# A nanobody against a carboxymuconolactone decarboxylase-like protein

The surface covered by this nanobody had two parts: a patch formed by helices and a short connecting loop, and the target's acidic C-terminal tail. The target was a carboxymuconolactone decarboxylase-like domain-containing protein from Mycobacteriales, possibly one domain of it. All structures and changes in binding described here were computed, and none was observed experimentally.

Target: MTNENGQRAAAGLATMRGMLGPEVVERLTKRNEIAPNWHRWTTEVLFGDAWQGADLDLRTRSMITVAALIPLSFPRELGLHMRGALHNGVTIEELAAIIQHVGFYAGWPAAGQSLNILTEIASETVDDHVS

Starting nanobody: QVQLVESGGGLVQAGGSLRLSCAASGSISNIVAMGWYRQAPGKQREVVATSLGGTILLYADSVKGRFTISRDNDKNTVDLQMNNLKPEDTADYYCRAYLYLTGEGASHYWGQGTQVTVSS

In silico complex, binder last:
């Protein structure tokens, strides 16, 4: 019998797959014996409930999440959420604008590092030569 | 299941113009980049112009000032207006897109190509 937690788990997994890709989803949803609720809360609460709210759409939530990560010194997580934002319809131009805006309030060095990450992501979209 | 379809290639005299068009179809969540590559006989395929996002336009040095890329996000199309064509522009031209399918990660997709021949 499907219950509310099962519905949240399914919604959470779908959002995670689109935003983060299958390898990251597998890692984040693996059972953690030291912290047995970690994977369940990540799937059912963070992505399955908080990210499902109708008050902010997925695109807006991605922009907010990217903005919050810029000053926090988690570059891998920032890169993942920049890619998730692109999945959710945010553009490269908008990500660059967010980085520069946040830099005026949270520090130019953090913004510069974030811009390097975005530049690396953008470089994946274009190659000078292709075999 | 993404499909990129090019049109507009052909034979033109040096100094002339051509307009290429490419349309993307499929279950697309977002197109991050769309652009044009070309491959002349015996050479590597090289970037010509790319529309990154909606407004960032990148051009190879060899075509800057002569070619103009434009993108219509509502129709998922990218066009390449090629003016003042030269014999060295002769190549197969390929549409390329970097895009997300709904519920999946991003990948590069290629069109099948269209031939442009510029005669002296």
């Amino acid at each position: 019998m499907t219950n509310e937690n099962g519905q949240r788990a399914a919604a959470g997994l779908a959002t995670m797959r689109g935003m983060l890709g299958p390898e990251v989803v597998e890692r984040l949803t693996k059972r953690n014996e030291i912290a047995p609720n970690w994977h369940r809360w990540t799937t059912e609460v963070l992505f399955g409930d908080a990210w499902q709210g109708a008050d902010l759409d997925l695109r807006t939530r991605s922009m907010i999440t990217v903005a919050a990560l810029i000053p926090l010194s988690f570059p891998r997580e920032l890169g993942l959420h920049m890619r998730g934002a692109l999945h959710n319809g945010v553009t490269i131009e908008e990500l660059a604008a967010i980085i520069q805006h946040v830099g005026f309030y949270a520090g130019w060095p953090a913004a510069g590092q974030s811009l390097n990450i975005l530049t690396e992501i953008a470089s994946e979209t274009v190659d000078d030569h292709v075999s | 299941q993404v499909q990129l379809v090019e049109s507009g290639g052909g034979l033109v005299q040096a100094g002339g113009s051509l307009r290429l068009s490419c349309a993307a179809s499929g279950s697309i969540s977002n197109i991050v980049a769309m652009g044009w590559y070309r491959q002349a006989p015996g050479k590597q395929r090289e970037v010509v112009a790319t529309s990154l996002g909606g407004t960032i336009l990148l051009y190879a040095d060899s075509v800057k000032g002569r070619f103009t890329i434009s993108r219509d996000n509502d129709k998922n199309t990218v066009d390449l207006q090629m003016n003042n064509l030269k014999p060295e522009d002769t190549a197969d031209y390929y549409c390329r897109a970097y895009l997300y399918l709904t519920g999946e990660g991003a990948s590069h997709y290629w069109g099948q190509g269209t031939q442009v021949t510029v005669s002296s």

Numbering runs sequentially along each chain and follows no antibody scheme. Initially, CDR1 and CDR3 lay against target Arg83, Leu86 and His87, and CDR2 against target Ile92 and Glu93. The target's final stretch, Glu124 to Val130, ran past CDR2 and CDR3 onto the framework. Every mutation was made in the nanobody, and each variant was compared with the baseline, the best design up to that point.

## p.Ser107Lys

The p.Ser107Lys variant ranked worse than the starting design. Neither residue at this CDR3 position made steady contact with the target. Elsewhere, Leu52 lost its packing against target Thr125 and Gly103 its backbone hydrogen bond to target His87, suggesting an indirect cost. Ser107 stayed.

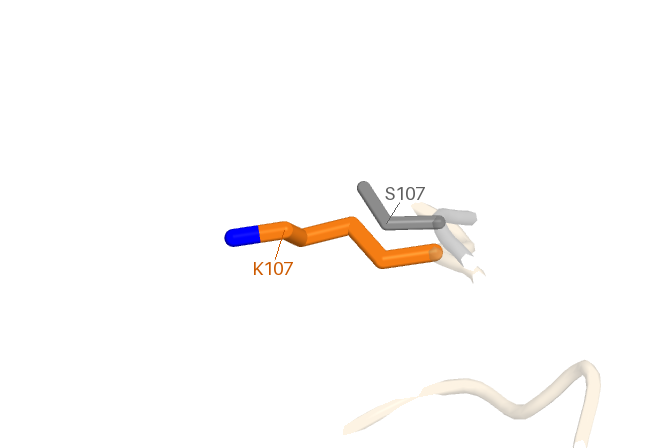
The p.Ser107Lys site, with the old side chain gray and the new one orange; target residues, blue in these close-ups, are too distant to appear. These views use one predicted model apiece and draw its polar contacts as dashes; the text follows the consensus of the predictions, so the two can differ.

## p.Gly54Phe

In CDR2, p.Gly54Phe was expected to enhance affinity and became the baseline. Phenylalanine kept glycine's backbone hydrogen bond to target Glu93 and added no steady contact. The contacts therefore did not explain the gain, though replacing a flexible glycine may have steadied the loop.

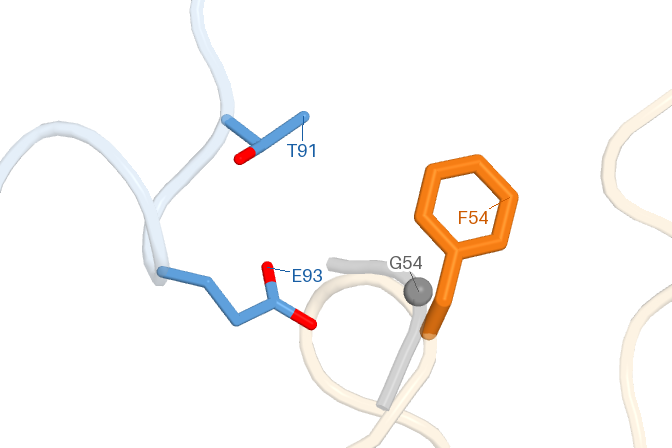
The p.Gly54Phe mutation beside target Thr91 and Glu93.

## p.Gly53Gln

One position earlier, p.Gly53Gln ranked far worse and was discarded. Gly53 had only grazed target Glu93, and with glutamine the complex could not be modelled reliably. This version of CDR2 may have needed glycine's backbone freedom.

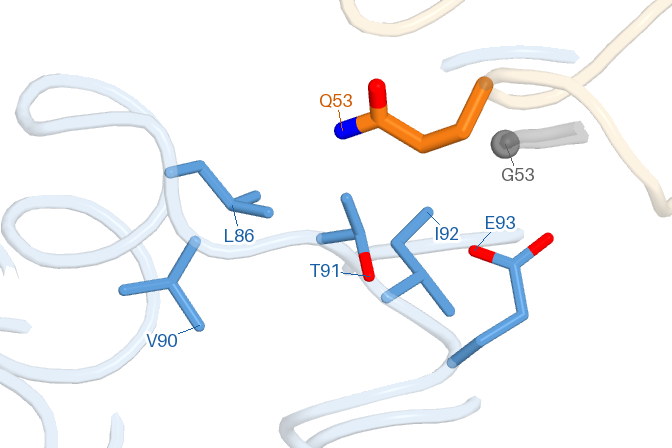
The p.Gly53Gln mutation near target Leu86 and Val90 to Glu93.

## p.Leu52Tyr

With p.Leu52Tyr, predicted affinity fell sharply. Leu52 of CDR2 had rested against target Ile92 and Thr125, whereas the variant had no dependable binding position. A larger, rigid ring with a polar tip probably fitted that space poorly, and leucine was retained.

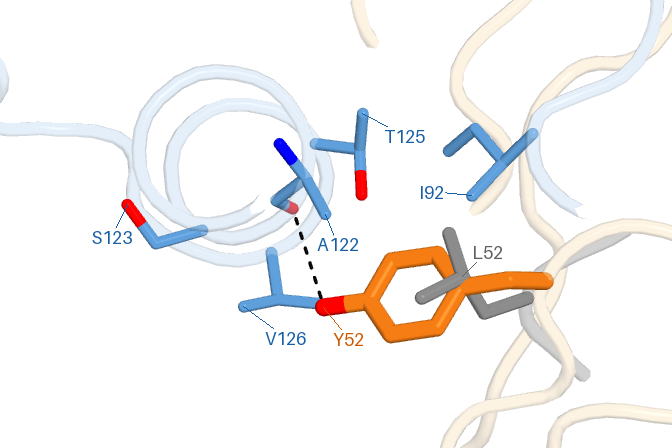
The p.Leu52Tyr mutation among target Ile92, Ala122, Thr125 and Val126.

## p.Thr50Tyr/p.Thr55Tyr/p.Leu101Asn/p.Gly103Gln

The p.Thr50Tyr/p.Thr55Tyr/p.Leu101Asn/p.Gly103Gln variant ranked far below the baseline. In CDR2, Thr50 had touched target Val126 and Thr55 had hydrogen-bonded to target Glu93. In CDR3, the backbones of Leu101 and Gly103 had bonded to target His87. The new placement was uncertain, and no single mutation could be blamed.

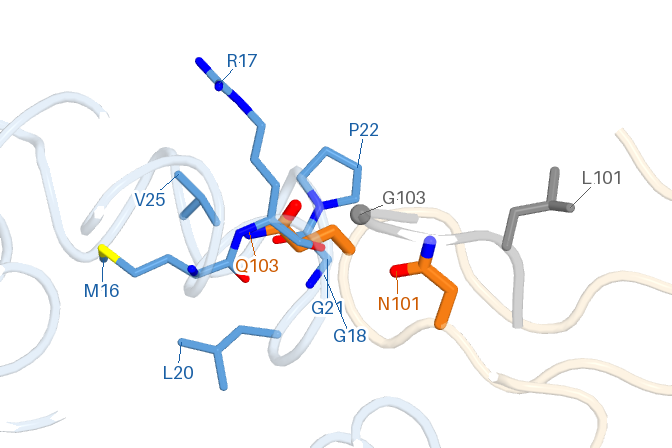
The p.Gly103Gln and p.Leu101Asn mutations laid onto the earlier design's pose, near target Arg17, Gly18 and Pro22.

## p.Ile56Trp/p.Tyr98His/p.Tyr100Gln/p.Leu101Phe

A large reduction in affinity was expected from p.Ile56Trp/p.Tyr98His/p.Tyr100Gln/p.Leu101Phe, which yielded no trustworthy complex. In CDR3, Tyr98 had engaged target Glu124 and Thr125, while Tyr100 had covered target Leu86 and His87 and bonded to the Arg83 backbone. Losing both tyrosines was a plausible cause. However, Ile56, near target Ile92, and Leu101, bonded to His87, changed too.

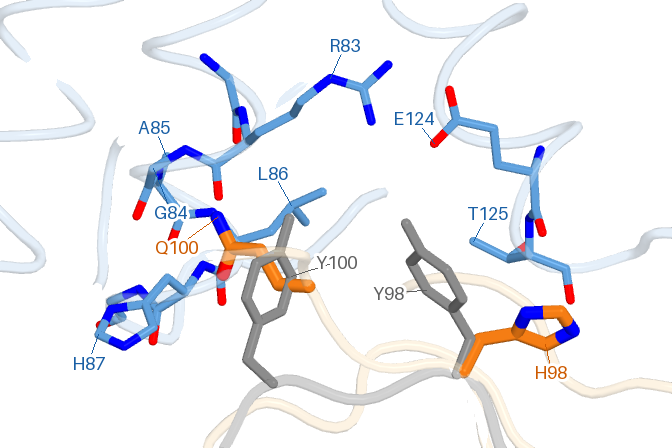
The p.Tyr100Gln and p.Tyr98His mutations laid onto the earlier design's pose, by target Arg83, Leu86, His87, Glu124 and Thr125.

## p.Ser29Ile/p.Val32Ile/p.Leu58Ile/p.Thr102Ala

The p.Ser29Ile/p.Val32Ile/p.Leu58Ile/p.Thr102Ala combination ranked worse and was dropped. In CDR1, Ile29 traded serine's hydrogen bond to the target His87 backbone for packing, while Ile32 kept target Leu86 and Ile92 but lost Thr125. Positions 58 and 102 gave up faint contacts with target Val126 and His87, respectively, and Gly103 lost its His87 bond. These small losses may have added up.

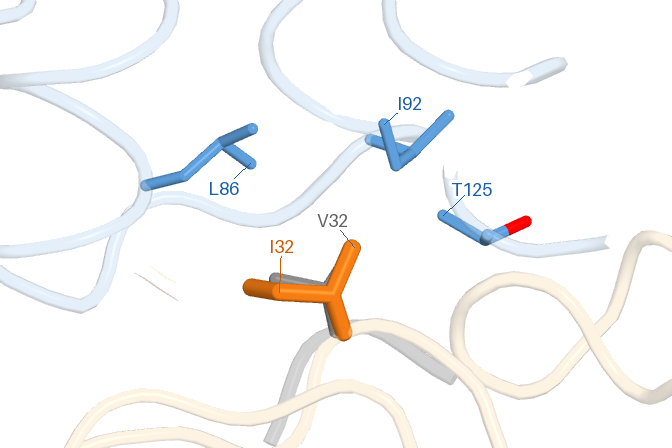
The p.Val32Ile mutation against target Leu86, Ile92 and Thr125.

## p.Gly53Arg/p.Arg96Phe/p.Thr102Ile/p.Gly103Asp

The ranking was far worse for p.Gly53Arg/p.Arg96Phe/p.Thr102Ile/p.Gly103Asp, and no reliable arrangement emerged. Arg96 in CDR3 had bonded to the backbone of target Asp127, which a phenylalanine side chain cannot do. Gly103 had bonded to target His87, while Gly53 and Thr102 had made only marginal contact. Their individual effects could not be separated.

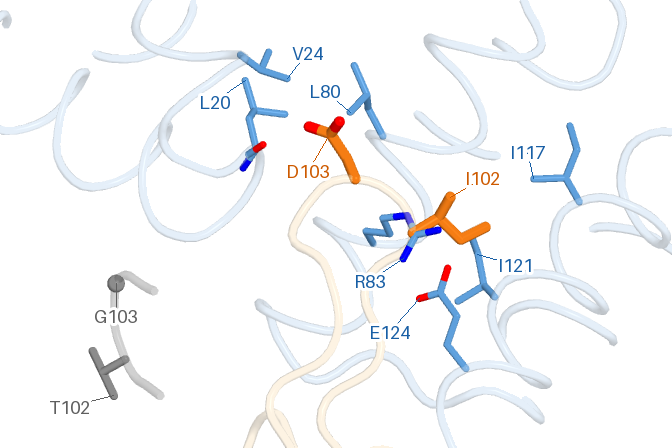
The p.Thr102Ile and p.Gly103Asp mutations laid onto the earlier design's pose, near target Leu20, Arg83, Ile121 and Glu124.

## p.Thr50Ser/p.Tyr98Trp/p.Gly103Ser/p.His108Leu

Together, p.Thr50Ser/p.Tyr98Trp/p.Gly103Ser/p.His108Leu were expected to reduce affinity. Trp98 still lay against target Thr125 but lacked tyrosine's bond to Glu124. Leu108 lost histidine's contacts with both residues. Ser50 only brushed target Val126, Ser103 left His87, and Leu52 left Thr125. New hydrogen bonds, from Arg96 to target Thr125 and Thr102 to target His87, apparently did not compensate, so the baseline stood.

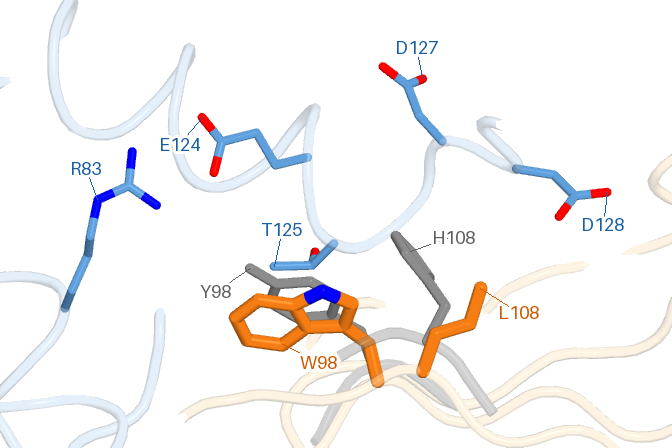
The p.Tyr98Trp and p.His108Leu mutations near target Glu124, Thr125 and Asp127.

## p.Thr50Ala

The p.Thr50Ala variant ranked better, and alanine joined Phe54 in the baseline. The smaller side chain still touched target Val126, while the framework gained contacts along the tail. Tyr37 met target Val130, Gln44 met target His129, and Arg45 formed a backbone hydrogen bond with Val130. A small nonpolar residue may have let the tail settle more closely.

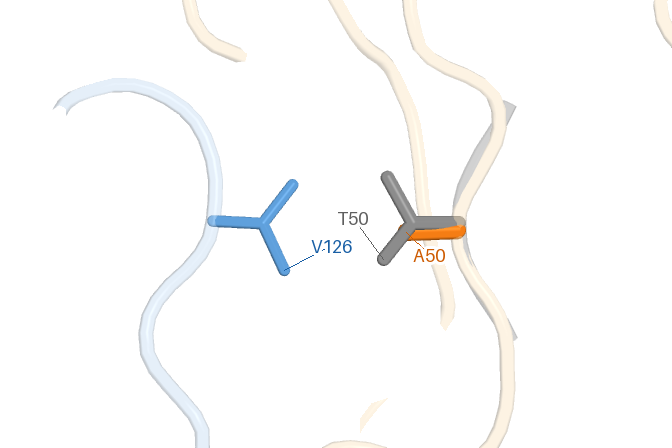
The p.Thr50Ala mutation next to target Val126.

## p.Thr55Arg

Alone, p.Thr55Arg was expected to reduce affinity greatly and was rejected. Arginine kept the backbone bond to target Glu93 but lost the bond made by threonine's hydroxyl, and it formed no salt bridge despite the opposite charges. Framework Val47 also lost its packing and backbone bond with target Asp128.

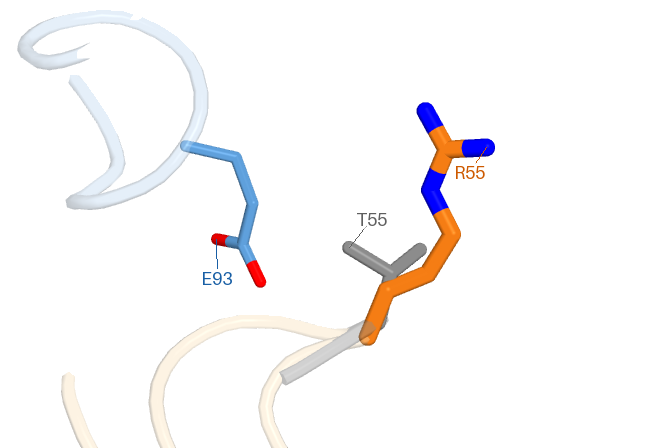
The p.Thr55Arg mutation beside target Glu93.

## p.Val32Leu/p.Leu52Phe/p.Arg96Gly/p.Glu104Asn

The p.Val32Leu/p.Leu52Phe/p.Arg96Gly/p.Glu104Asn variant ranked far worse, with its position on the target unresolved. Val32 and Leu52 had both touched target Ile92, so enlarging them may have crowded it. Glycine also removed the salt bridge from Arg96 to target Asp127. Glu104 had only skimmed target Arg17, Gly18 and His87.

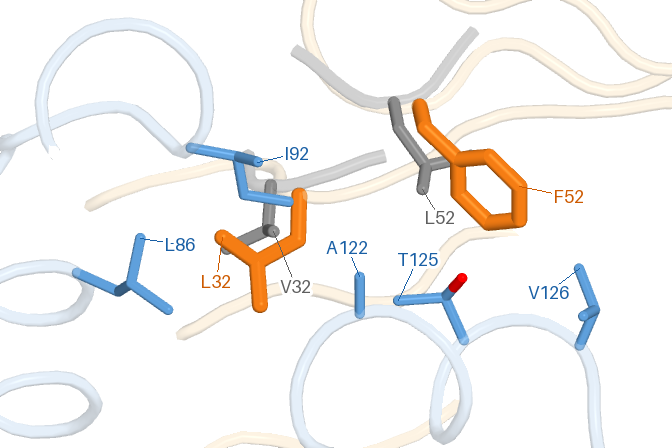
The p.Leu52Phe and p.Val32Leu mutations around target Leu86, Ile92 and Thr125.

## p.Asn30Thr/p.Leu52Ile/p.Ile56Met/p.Leu101Tyr

Predicted affinity dropped steeply with p.Asn30Thr/p.Leu52Ile/p.Ile56Met/p.Leu101Tyr, and the modelled complex was unreliable. Asn30 in CDR1 had bonded to the backbones of target Leu86 and Val90, perhaps beyond threonine's reach. Isoleucine at 52 shifted the branch point of a side chain facing target Ile92. Ile56 and Leu101 had been peripheral, but the cause was not isolated.

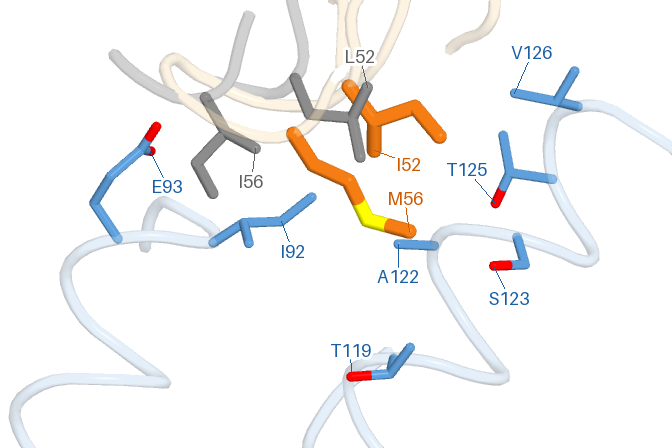
The p.Leu52Ile and p.Ile56Met mutations near target Ile92, Glu93 and Thr125.

## p.Gly53Gln with Ala50 present

On the baseline carrying Ala50, p.Gly53Gln again ranked far worse. This time glutamine could be placed, lying against target Thr91 and Glu93, and Ala33 and Tyr37 gained contacts with target Thr125 and Asp127, respectively. However, Phe54 lost its backbone bond to Glu93 and Val32 left target Leu86. The added side chain seemed to displace existing interactions, and glycine stayed.

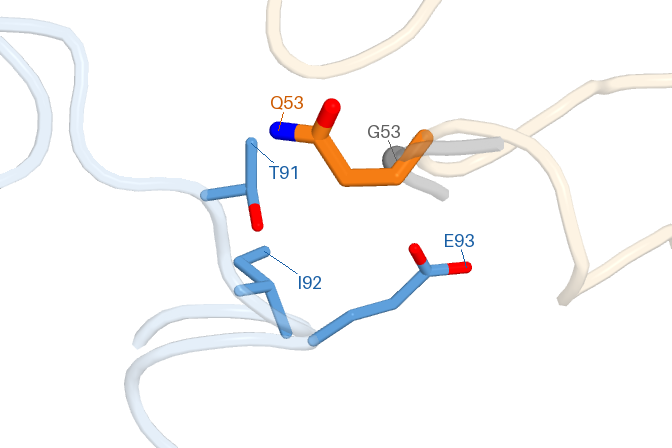
The p.Gly53Gln mutation against target Thr91, Ile92 and Glu93.

## p.Phe54Leu

The p.Phe54Leu mutation was expected to reduce affinity, so phenylalanine remained. The backbone bond to target Glu93 survived, leaving no explanation in the contacts. Since phenylalanine outranked both glycine and leucine, its size or aromatic ring may have mattered beyond simply restricting the backbone.

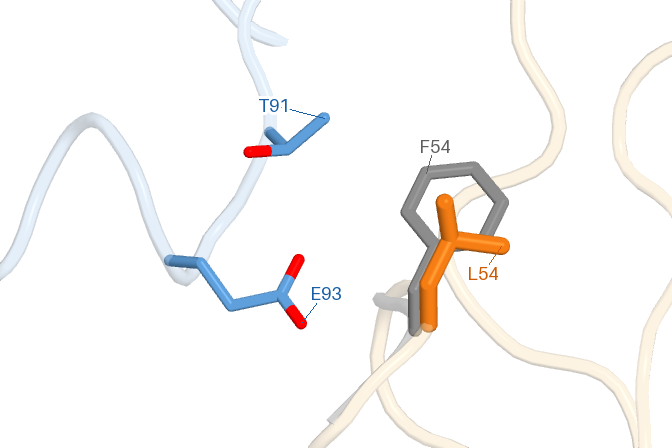
The p.Phe54Leu mutation beside target Thr91 and Glu93.

## p.Gly53Ser/p.Tyr100Trp/p.Leu101Phe/p.Thr102Ile

Combining p.Gly53Ser/p.Tyr100Trp/p.Leu101Phe/p.Thr102Ile gave a far worse ranking and no credible placement. Gly53 had lightly touched target Glu93, as Leu101 and Thr102 had target His87. Tyr100 had been more firmly engaged, and tryptophan could not supply the hydroxyl that reached the target Arg83 backbone. That was one possible cause among the changes.

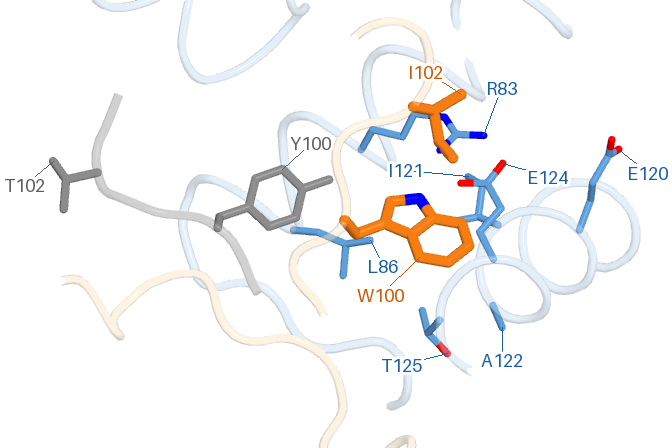
The p.Tyr100Trp and p.Thr102Ile mutations laid onto the earlier design's pose, near target Arg83, Leu86 and Ile121.

## p.Ser29Ile

By itself, p.Ser29Ile left predicted affinity essentially unchanged and was not adopted. Isoleucine again replaced the hydrogen bond to target His87 with packing, while Asn30 lost its bond to target Val90 and Gly103 its bond to His87. The packing may have offset those losses. The earlier combination containing this mutation therefore probably suffered from its other changes.

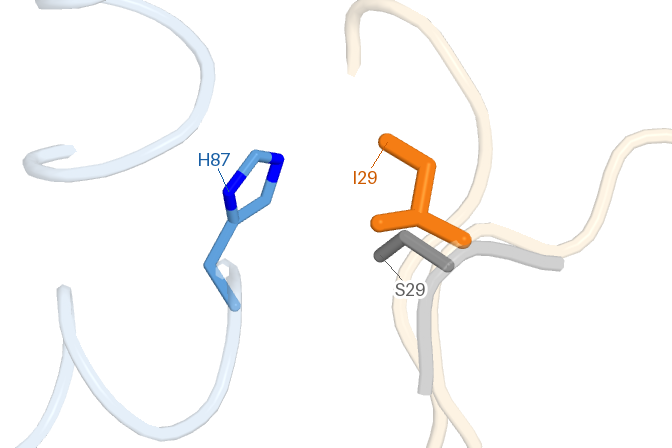
The p.Ser29Ile mutation against target His87.

## p.Gly53Gln/p.Thr55Arg/p.Leu58Arg/p.Gly105Pro

The p.Gly53Gln/p.Thr55Arg/p.Leu58Arg/p.Gly105Pro variant ranked better and became the baseline. Arg58 in CDR2 exchanged leucine's faint contact with target Val126 for a salt bridge to target Asp128. Pro105 in CDR3 reached target Pro22, where glycine had made no steady contact. Gln53 lay against target Thr91 and bonded through its backbone to Glu93, while Arg55 kept only its backbone bond to Glu93. Leu52 and Phe54 also gained packing against Glu93, and Ala33 against target Thr125.

Gln53 and Arg55 had each ranked far worse alone, so their effects apparently depended on context. They may have reshaped CDR2 together, or Arg58 and Pro105 may have outweighed their cost. No variant distinguished these possibilities.

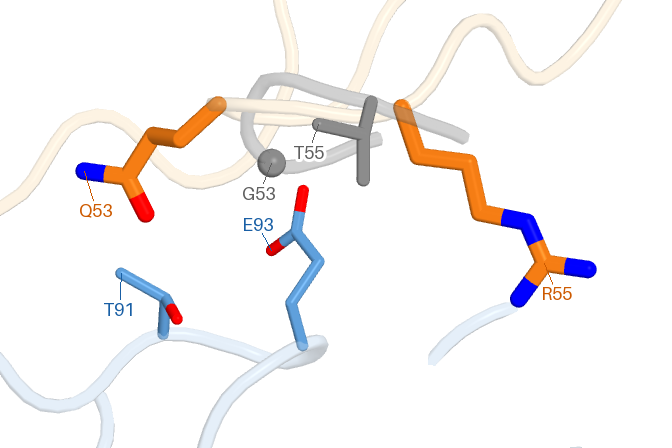
The p.Gly53Gln and p.Thr55Arg mutations beside target Thr91 and Glu93.

## The resulting design

The best design overall carried p.Thr50Ala/p.Gly53Gln/p.Gly54Phe/p.Thr55Arg/p.Leu58Arg/p.Gly105Pro. It ranked far better than the start, and its interface was predicted with confidence.

Final nanobody: QVQLVESGGGLVQAGGSLRLSCAASGSISNIVAMGWYRQAPGKQREVVAASLQFRILRYADSVKGRFTISRDNDKNTVDLQMNNLKPEDTADYYCRAYLYLTGEPASHYWGQGTQVTVSS

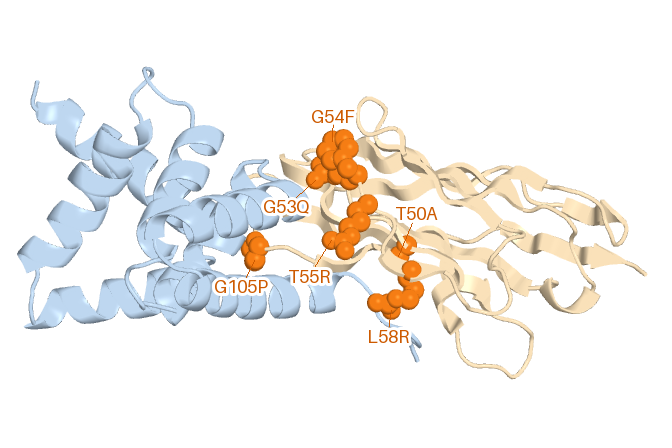
The whole final complex, with the target pale blue, the nanobody pale orange and side chains that differ from the start as orange spheres.

## What the target wants from a binder

On the helical patch, the predictions favored moderately sized aliphatic residues: binder Val32 against target Leu86 and Ile92, and Leu52 against Ile92. Binder Asn30 and Tyr100 supplied hydrogen bonds to the target backbone nearby, although their replacements were tested only in combinations. Around target Glu93, the preferred CDR2 offered backbone hydrogen bonds and phenylalanine at position 54.

Along the tail, the predictions favored a small nonpolar residue at binder position 50, facing target Val126, and framework backbone pairing through Arg45 and Val47. The best design met target Asp127 and Asp128 with Arg96 and Arg58, and held Glu124 and Thr125 with Tyr98 and His108, whose rings can both pack and hydrogen-bond. Its Pro105 extended the interface to target Pro22, though that contribution was never isolated.

The predictions argued against an aromatic residue at binder position 52, lysine at 107, and multiple simultaneous changes to the CDR3 residues already holding the target. Gln53 and Arg55 were disfavored singly, and were supported only together and alongside Arg58 and Pro105.